Client: The target is a bacterial DUF1330 domain-containing protein: MSAYVIVEVTVTNPEPYAGYRDLATASVARHGGRFLVRGGQTTTLEGGWQPERFVVIEFPSVEAARAFYYSDDYQEALKVRLANSTGRAFIVEGVAPPA

The starting binder is a nanobody, numbered sequentially: EVQLVESGGGLVQPGGSLRLSCAASGRSISTFILAWYRQAPGKGRELVAGITTKGSTYYADSVKGRFTISRDNAKNTLYLQMNSLRPEDTAVYYCAAYDVSLGGISRNPYGPKIYWGQGTLVTVSS

Backbone model:
């Protein structure tokens, strides 16, 4: 079952944040992930909420998503993200594939 | 503060090798993520390789298996071993250091700083 790392972020320091994006690109690829959404434009339909920056990364399983997130290479890159942005991140499971 | 100085660039034929060095001064590199970037004529700067404080590495797909990043904290130096060089590797190569000693949860008006070297030119041509 696919799993998705979802990150909602407000960037506070653009130059160092761009450095994080470079490191994150390499780390996601190393751990078998795929960006499905990476700061794409959003259109609010209801509720009045609009994220500044929204990221969705697909992994083959929850276990793979966790291995990526807690890896040494991502955790070091994460320090750059956390110092230069605010936001939240979580893992969500995808639907089961059809029988 | 940290000053970074690259060396080891030059002219090399396709298939050749070069080793780049980045000497740091002012502070120990032990608390930095270190990286090599490159900028080819008319292109933006791109990450080539990175290395964490614990030695885990990042590589661009275009250089995997050909380039090796390493660090020597005792010598305060970052290295890039470039093998099987191709004409498309021609670029100015930059050393970068990301200070990760502060963490990232609290608001910090000074934020982690990126330190850059001035670059060393690598030309791969017959």
């Amino acid at each position: 079952m696919s799993a998705y790392v979802i990150v909602e972020v407000t960037v506070t320091n653009p130059e160092p944040y761009a450095g994080y994006r470079d490191l994150a690109t390499a780390s996601v690829a190393r751990h078998g992930g795929r960006f499905l959404v990476r700061g794409g434009q959003t259109t609010t339909l209801e509720g009045g909420w609009q994220p500044e920056r929204f990221v969705v990364i697909e992994f083959p399983s929850v276990e793979a998503a966790r291995a990526f997130y807690y890896s040494d290479d991502y955790q070091e890159a994460l320090k750059v993200r956390l110092a230069n942005s605010t936001g939240r991140a979580f893992i969500v499971e995808g639907v089961a594939p059809p029988a | 503060e940290v000053q970074l100085v690259e060396s080891g660039g030059g002219l090399v034929q396709p298939g050749g090798s070069l080793r780049l060095s980045c000497a740091a001064s002012g502070r120990s590199i032990s608390t930095f993520i270190l990286a090599w970037y490159r900028q080819a004529p008319g292109k933006g700067r791109e990450l080539v390789a990175g290395i964490t404080t614990k030695g885990s590495t990042y590589y661009a797909d275009s250089v995997k298996g050909r380039f090796t990043i390493s660090r020597d904290n005792a010598k305060n130096t970052l290295y890039l071993q470039m093998n099987s060089l191709r004409p498309e590797d021609t670029a100015v190569y930059y050393c970068a250091a990301y200070d990760v000693s502060l963490g990232g949860i609290s608001r910090n008006p000074y934020g982690p700083k990126i330190y850059w070297g001035q670059g060393t030119l690598v030309t791969v041509s017959s």

Consultant: Every structure and binding outcome here is predicted rather than measured.

Client: The first trial makes T53->R and G104->W in the binder. T53, in CDR2, lies against target E76 and hydrogen-bonds to it through both backbone and side chain; G104, in CDR3, grazes target L82. Could these substitutions cost the binder some grip?

Consultant: Yes, the predicted grip loosens, and no reliable binding pose emerges. Losing threonine's hydroxyl or replacing a flexible glycine with a bulky ring could be responsible.

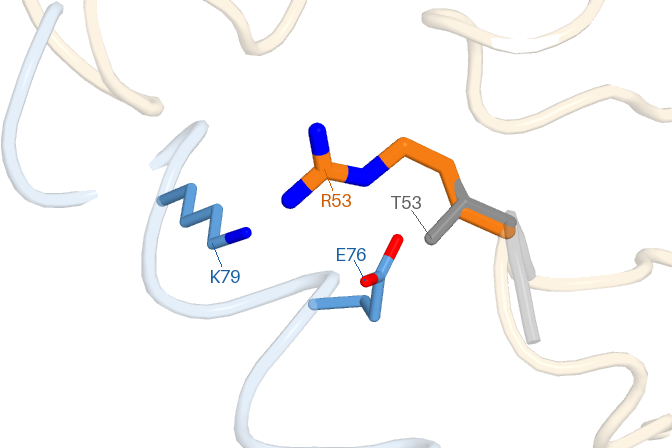
T53->R is overlaid on the parent's pose near target E76 and K79, with the old side chain gray, the new one orange and target residues blue. Throughout, dashed lines are the polar contacts of just the one model drawn; the text follows the consensus of the predictions, so the two can differ.

Client: Next come Y58->F and G104->S. In CDR2, Y58 rests on target L23, A26, S27 and D73 and hydrogen-bonds to the D73 backbone; G104 skims target L82. Is this variant worse at binding than the parent sequence?

Consultant: Yes, it is predicted to be worse, with its placement uncertain. Phenylalanine keeps the ring but cannot make that hydrogen bond, which may matter, though G104 changes too.

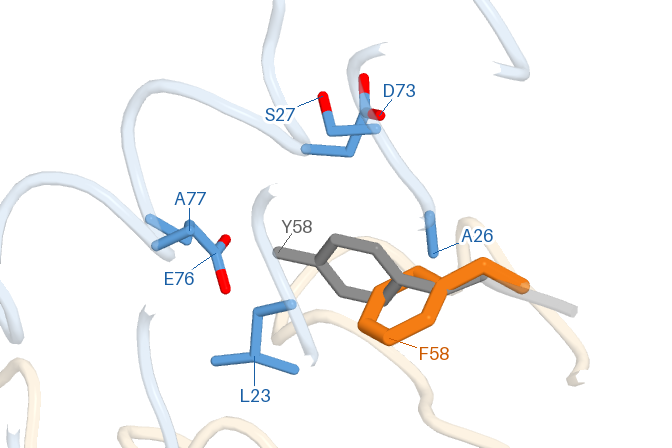
Y58->F is shown among target L23, A26, S27 and D73.

Client: Binder T52, in CDR2, hydrogen-bonds to target D72 and touches D73 and E76; Y98, in CDR3, meets target G19 and V80. True or false: with T52->L and Y98->T, the binder no longer binds as well as the parent sequence.

Consultant: True, it is expected to bind less well, and its contacts are unresolved. Leucine's side chain cannot hydrogen-bond, and threonine lacks tyrosine's reach, so either could contribute.

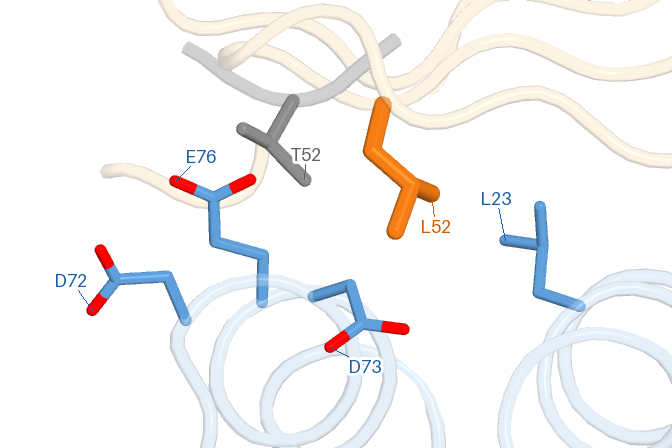
T52->L appears beside target L23, D72, D73 and E76.

Client: Another trial combines I33->Y, T52->Y and P112->L. I33, in CDR1, contacts target L23 and E76; T52 bonds to target D72; P112, in CDR3, touches target A83. Could this weaken the grip?

Consultant: Yes, the modelled grip loosens, without a dependable pose. Two large rings may crowd places occupied by smaller side chains, but the three effects cannot be separated.

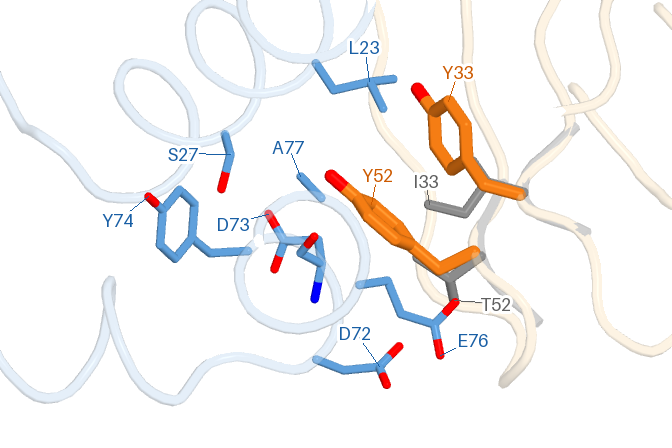
T52->Y and I33->Y are overlaid on the parent's pose near target L23, D72, D73 and E76.

Client: Y98->R and P112->M replace the binder's ring against target G19 and V80 and its proline against target A83. Does this variant bind worse than the parent sequence?

Consultant: Yes, computed binding is worse, and no clear docking arrangement results. A charged arginine plausibly suits that nonpolar patch less than an aromatic ring does, although methionine may share the blame.

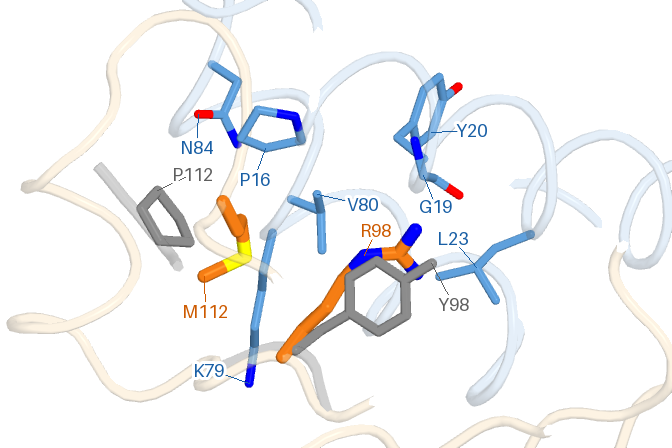
Y98->R and P112->M are overlaid on the parent's pose near target P16, G19, V80 and N84.

Client: Binder S56, in CDR2, hydrogen-bonds to target D72 and also touches D73, while P112 meets target A83. True or false: with S56->H and P112->V, binding falls below that of the parent sequence.

Consultant: True, predicted binding falls, and the pose is uncertain. Histidine may be too large to reproduce serine's close hydrogen bond; valine's part is unknown.

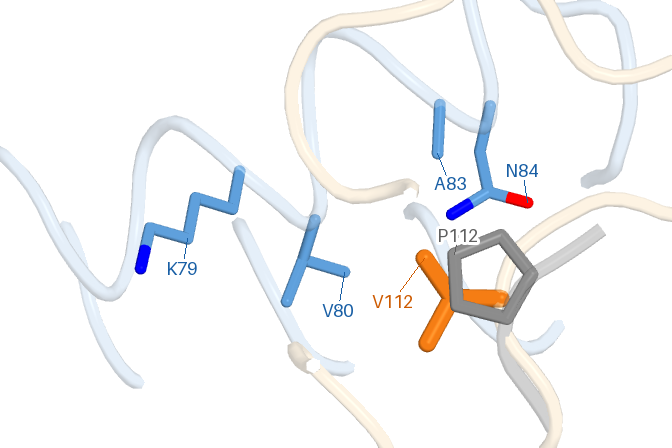
P112->V is shown with target K79, V80, A83 and N84.

Client: Now take I33->L and P112->L. Binder I33 sits against target L23 and E76, and P112 against target A83. Could the pair cost some grip?

Consultant: No, the predicted grip tightens, and this becomes the parent sequence. L33 keeps the same partners, while L112 reaches target V80 as well as A83. The extra nonpolar contact may help, or leucine's shape may fit position 33 better.

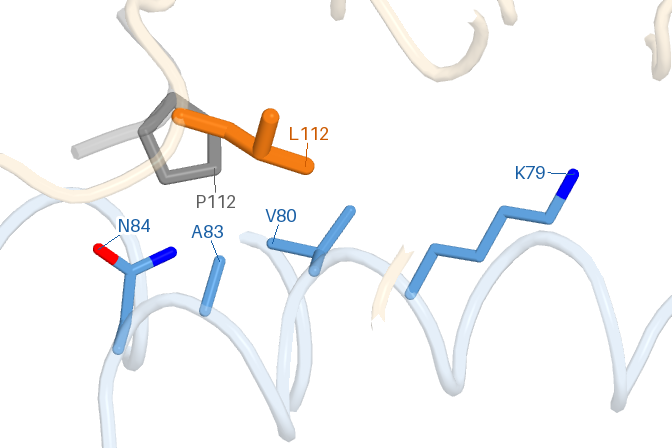
P112->L is shown with target K79, V80, A83 and N84.

Client: T52->A and S56->V change two binder residues that both touch and hydrogen-bond to target D72. Is this variant worse at binding than the new parent sequence?

Consultant: Yes, it is predicted to be far worse, with no trustworthy pose. Neither replacement has a hydroxyl, so the D72 carboxylate probably loses both partners. Covering a charged group without satisfying it is generally costly.

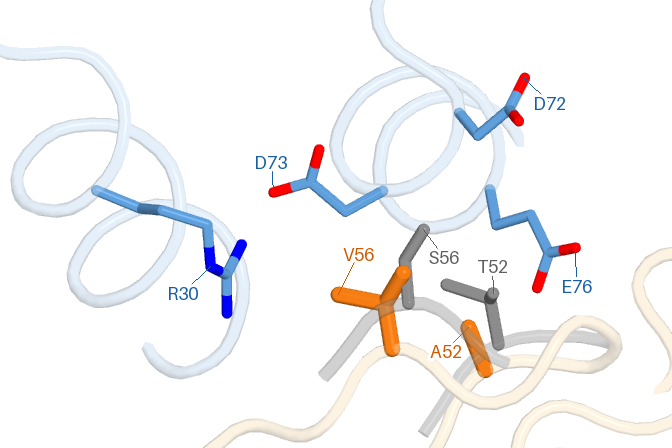
S56->V and T52->A appear near target R30, D72, D73 and E76.

Client: In CDR3, V100 leans on target K79, which G103 only brushes. True or false: with V100->L and G103->R, the binder no longer matches the parent sequence.

Consultant: False; it is expected to bind better, and both substitutions carry forward. L100 touches target E76 as well as K79, while R103 finds no lasting partner. Leucine's longer reach along the helix may explain the gain, though added positive charge could also suit this acidic site.

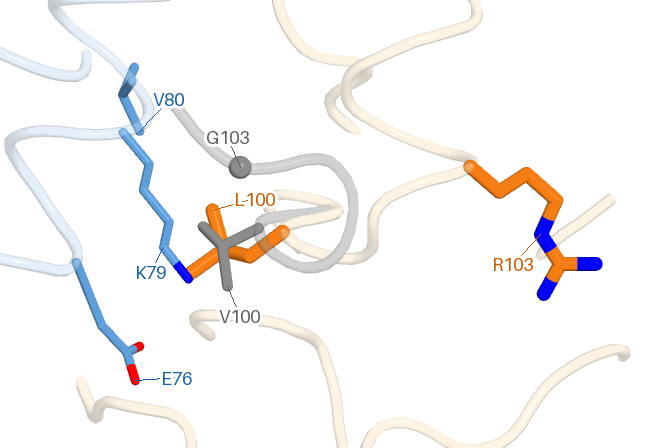
V100->L and G103->R are shown with target E76, K79 and V80.

Client: Next are Y98->F, I105->R and L112->P, all in CDR3. Y98 contacts target G19, L23 and V80; I105 has no stable contact; L112 touches target V80 and hydrogen-bonds through its backbone to N84. Could these loosen the grip?

Consultant: No, the computed grip tightens, and all three enter the parent sequence. F98 keeps tyrosine's partners, R105 makes no consistent contact, and P112 returns to target A83. A ring without a hydroxyl may suit the nonpolar patch better, but the contacts do not settle the cause.

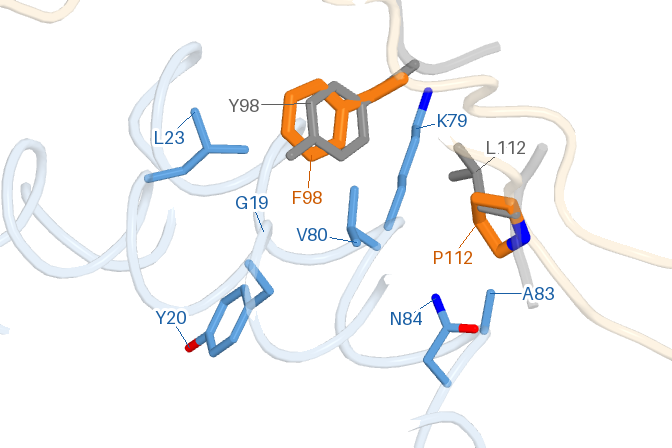
Y98->F and L112->P appear among target G19, L23, V80, A83 and N84.

Client: T52->N and T53->I replace the binder threonines that hydrogen-bond to target D72 and E76, respectively. Is this variant a worse binder than the parent sequence?

Consultant: Yes, far worse in the prediction, which cannot place it reliably. Isoleucine lacks the hydroxyl, and asparagine, although polar, holds its donor in a different position, so both acidic contacts may suffer.

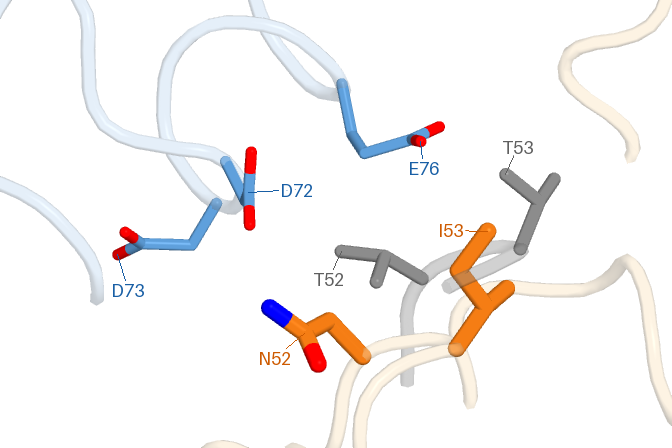
T52->N and T53->I are shown with target D72, D73 and E76.

Client: T52->I and T53->A alter those same partners of target D72 and E76. True or false: this variant no longer binds as well as the parent sequence.

Consultant: True, it is expected to bind much less well, and no convincing pose appears. Isoleucine keeps threonine's branching and alanine adds no bulk, which points toward the missing hydroxyls as a likely cause.

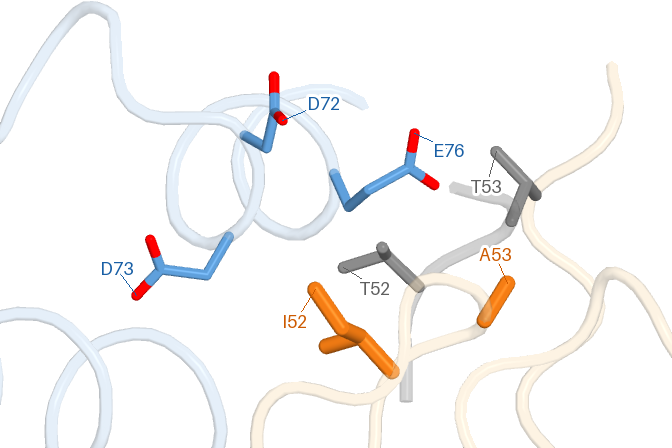
T52->I and T53->A are shown with target D72, D73 and E76.

Client: What about L102->M and I114->F in CDR3? L102 grazes target K79, and I114 rests on target P16. Could the binder lose some grip?

Consultant: No, the modelled grip tightens, making this the parent sequence. F114 spans target P16, G19 and V80, while M102 has no persistent contact. Meanwhile, binder F98 loses target G19 and L23, and binder L33 loses target E76. A ring bridging two helices plausibly outweighs those losses, though its effect is not isolated.

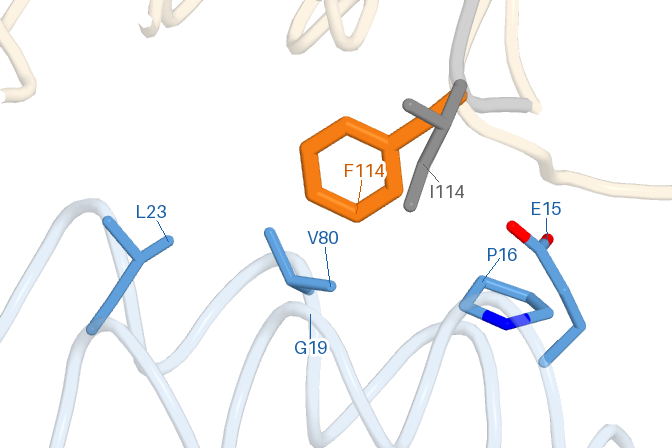
I114->F appears among target E15, P16, G19, L23 and V80.

Client: The next trial pairs T57->Y with F114->V. The backbone of T57, in CDR2, hydrogen-bonds to target R30, and F114 covers target P16, G19 and V80. Is this variant worse than the parent sequence?

Consultant: Yes, its predicted binding is far worse. Y57 keeps the backbone bond, but V114 touches only target E15 and P16. Binder L33 regains target E76 and binder F98 regains target G19, apparently without making up for the lost ring. Tyrosine's bulk may also carry a cost.

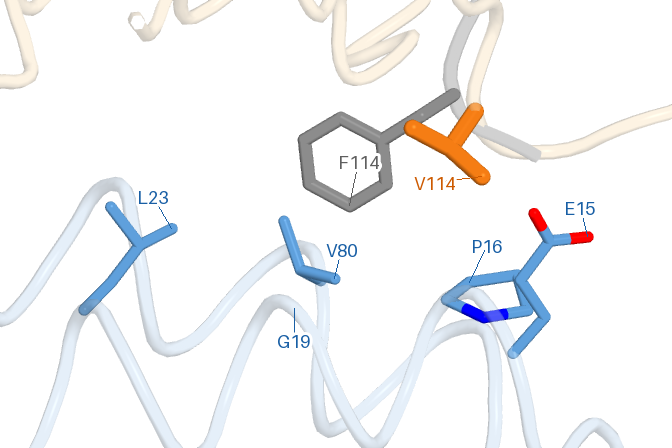
F114->V appears among target E15, P16, G19, L23 and V80.

Client: Binder T52 bonds to target D72, T53 bonds to target E76, and F98 touches target V80. True or false: with T52->S, T53->I and F98->Y, binding drops below that of the parent sequence.

Consultant: True, computed binding drops. S52 touches only target E76, and I53 keeps its packing and backbone bond there but loses the side-chain bond. Target D72 also loses its contact with binder K54 and its bond to S56. Y98 adds target P16 and a hydrogen bond to N84, while binder F114 loses target V80. The weakened CDR2 network is a likely cause, and a hydroxyl at 52 seems insufficient to preserve it here.

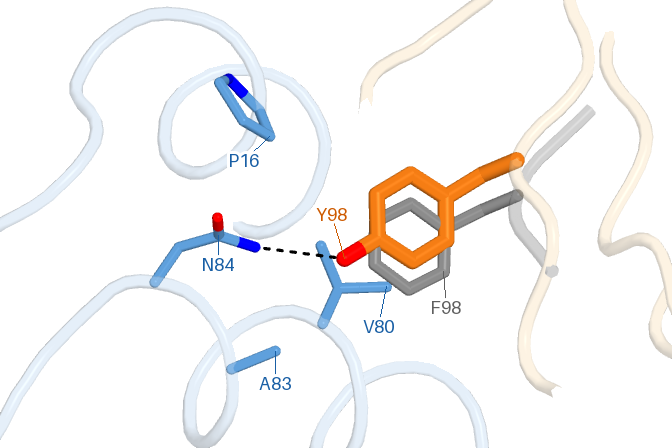
F98->Y is shown with target P16, V80, A83 and N84.

Client: P112->L and F114->R change the binder's contact with target A83 and its ring across target P16, G19 and V80. Could they cost some grip?

Consultant: Yes, the predicted grip loosens. L112 touches target V80 and A83, and R114 forms salt bridges with target E15 and D22, plus a hydrogen bond to the E15 backbone. Charged groups must shed water to pair, so these bonds may be worth less than the ring's packing. L112 appears in both better and worse variants, leaving its role unclear.

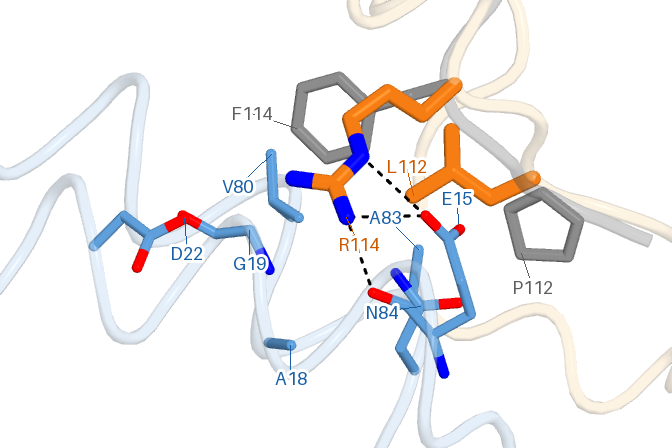
F114->R and P112->L appear near target E15, D22, V80 and A83.

Client: In CDR2, K54->Y and T57->Q replace a lysine lying against target D72 and a threonine whose backbone bonds to target R30. Is this variant worse at binding than the parent sequence?

Consultant: Yes, it is predicted to be far worse, with no settled pose. Removing a positive charge beside D72 may hurt. Glutamine could still make the backbone bond, but threonine may help shape the loop.

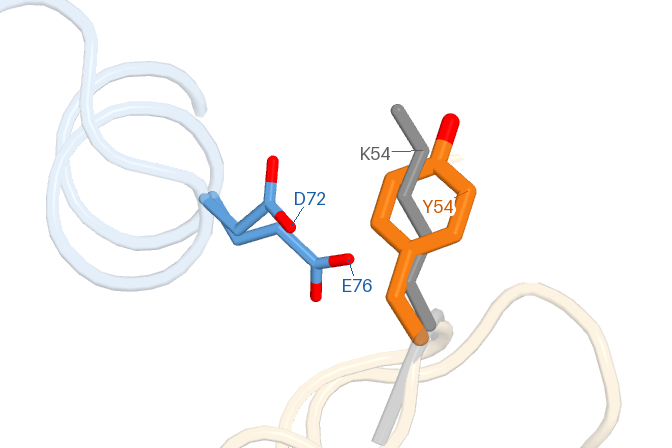
K54->Y is shown with target D72 and E76.

Client: Binder L33 rests on target L23, and R105 now skims target K79 and A83. True or false: with L33->N and R105->D, the binder no longer holds on as well as the parent sequence.

Consultant: True, its expected hold is much weaker, and its position is unresolved. Asparagine puts a polar amide against a nonpolar leucine, while aspartate adds negative charge facing an acidic site. Either could be responsible.

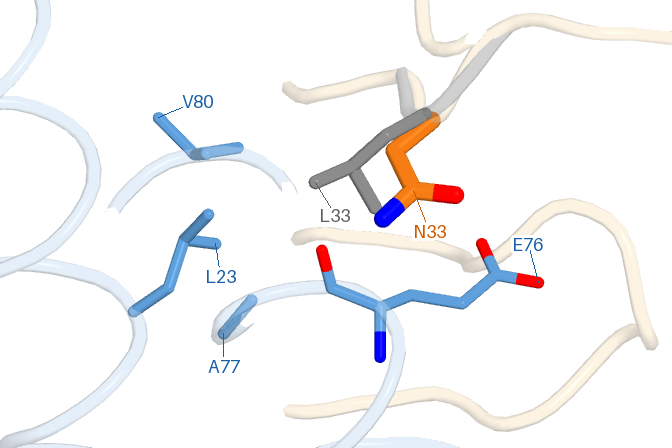
L33->N is overlaid on the parent's pose near target L23, E76, A77 and V80.

Client: Consider T52->N, R105->I and F114->N. Binder T52 bonds to target D72, R105 brushes target K79 and A83, and F114 covers target P16, G19 and V80. Could these cost the binder some grip?

Consultant: Yes, the modelled grip loosens greatly, and no credible pose remains. The substitutions probably disturb the polar network and the nonpolar patch together, though their shares are unknown.

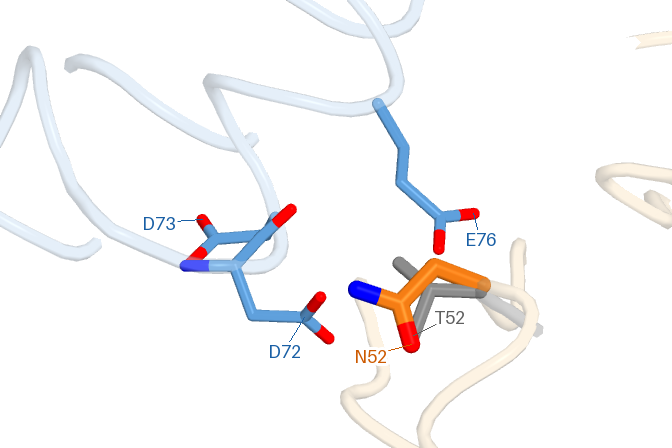
T52->N is overlaid on the parent's pose near target D72, D73 and E76.

Client: Which design comes out best overall?

Consultant: The current parent sequence, which is predicted to bind far better than the start, with a confidently modelled interface. It carries I33->L, Y98->F, V100->L, L102->M, G103->R, I105->R and I114->F, with proline restored at 112.

Its sequence is: EVQLVESGGGLVQPGGSLRLSCAASGRSISTFLLAWYRQAPGKGRELVAGITTKGSTYYADSVKGRFTISRDNAKNTLYLQMNSLRPEDTAVYYCAAFDLSMRGRSRNPYGPKFYWGQGTLVTVSS

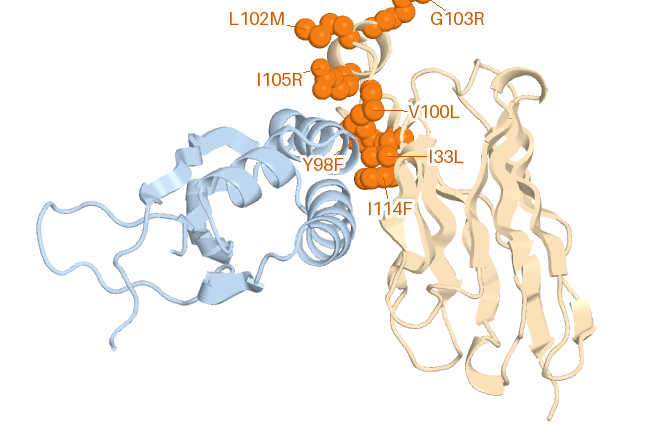
The whole final complex shows the target in pale blue and the binder in pale orange, with side chains that differ from the start as orange spheres.

Client: What does this target want from a binder?

Consultant: The predictions favor small hydroxyl side chains in CDR2 facing the target's acids: T52 and S56 for target D72, and T53 for target E76. Alongside them, K54 lies against target D72, the T57 backbone bonds to target R30, and Y58 supplies both a ring and a hydrogen bond.

Elsewhere they favor nonpolar packing: leucine at 33 against target L23, leucine at 100 along target E76 and K79, phenylalanine at 98 on target V80, and phenylalanine at 114 across target P16, G19 and V80. Proline and leucine at 112 each appear in improved designs. In the framework, Y37 and L47 meet target D22 and W116 bonds to target E15, but these positions are untested.

The predictions argue against removing the CDR2 hydroxyls, enlarging that loop's small residues, or putting small or charged side chains at 98 and 114 or polar ones at 33. Even new salt bridges at 114 come in a variant predicted to bind less well. Because every trial changes several residues, each preference for a single position remains an inference.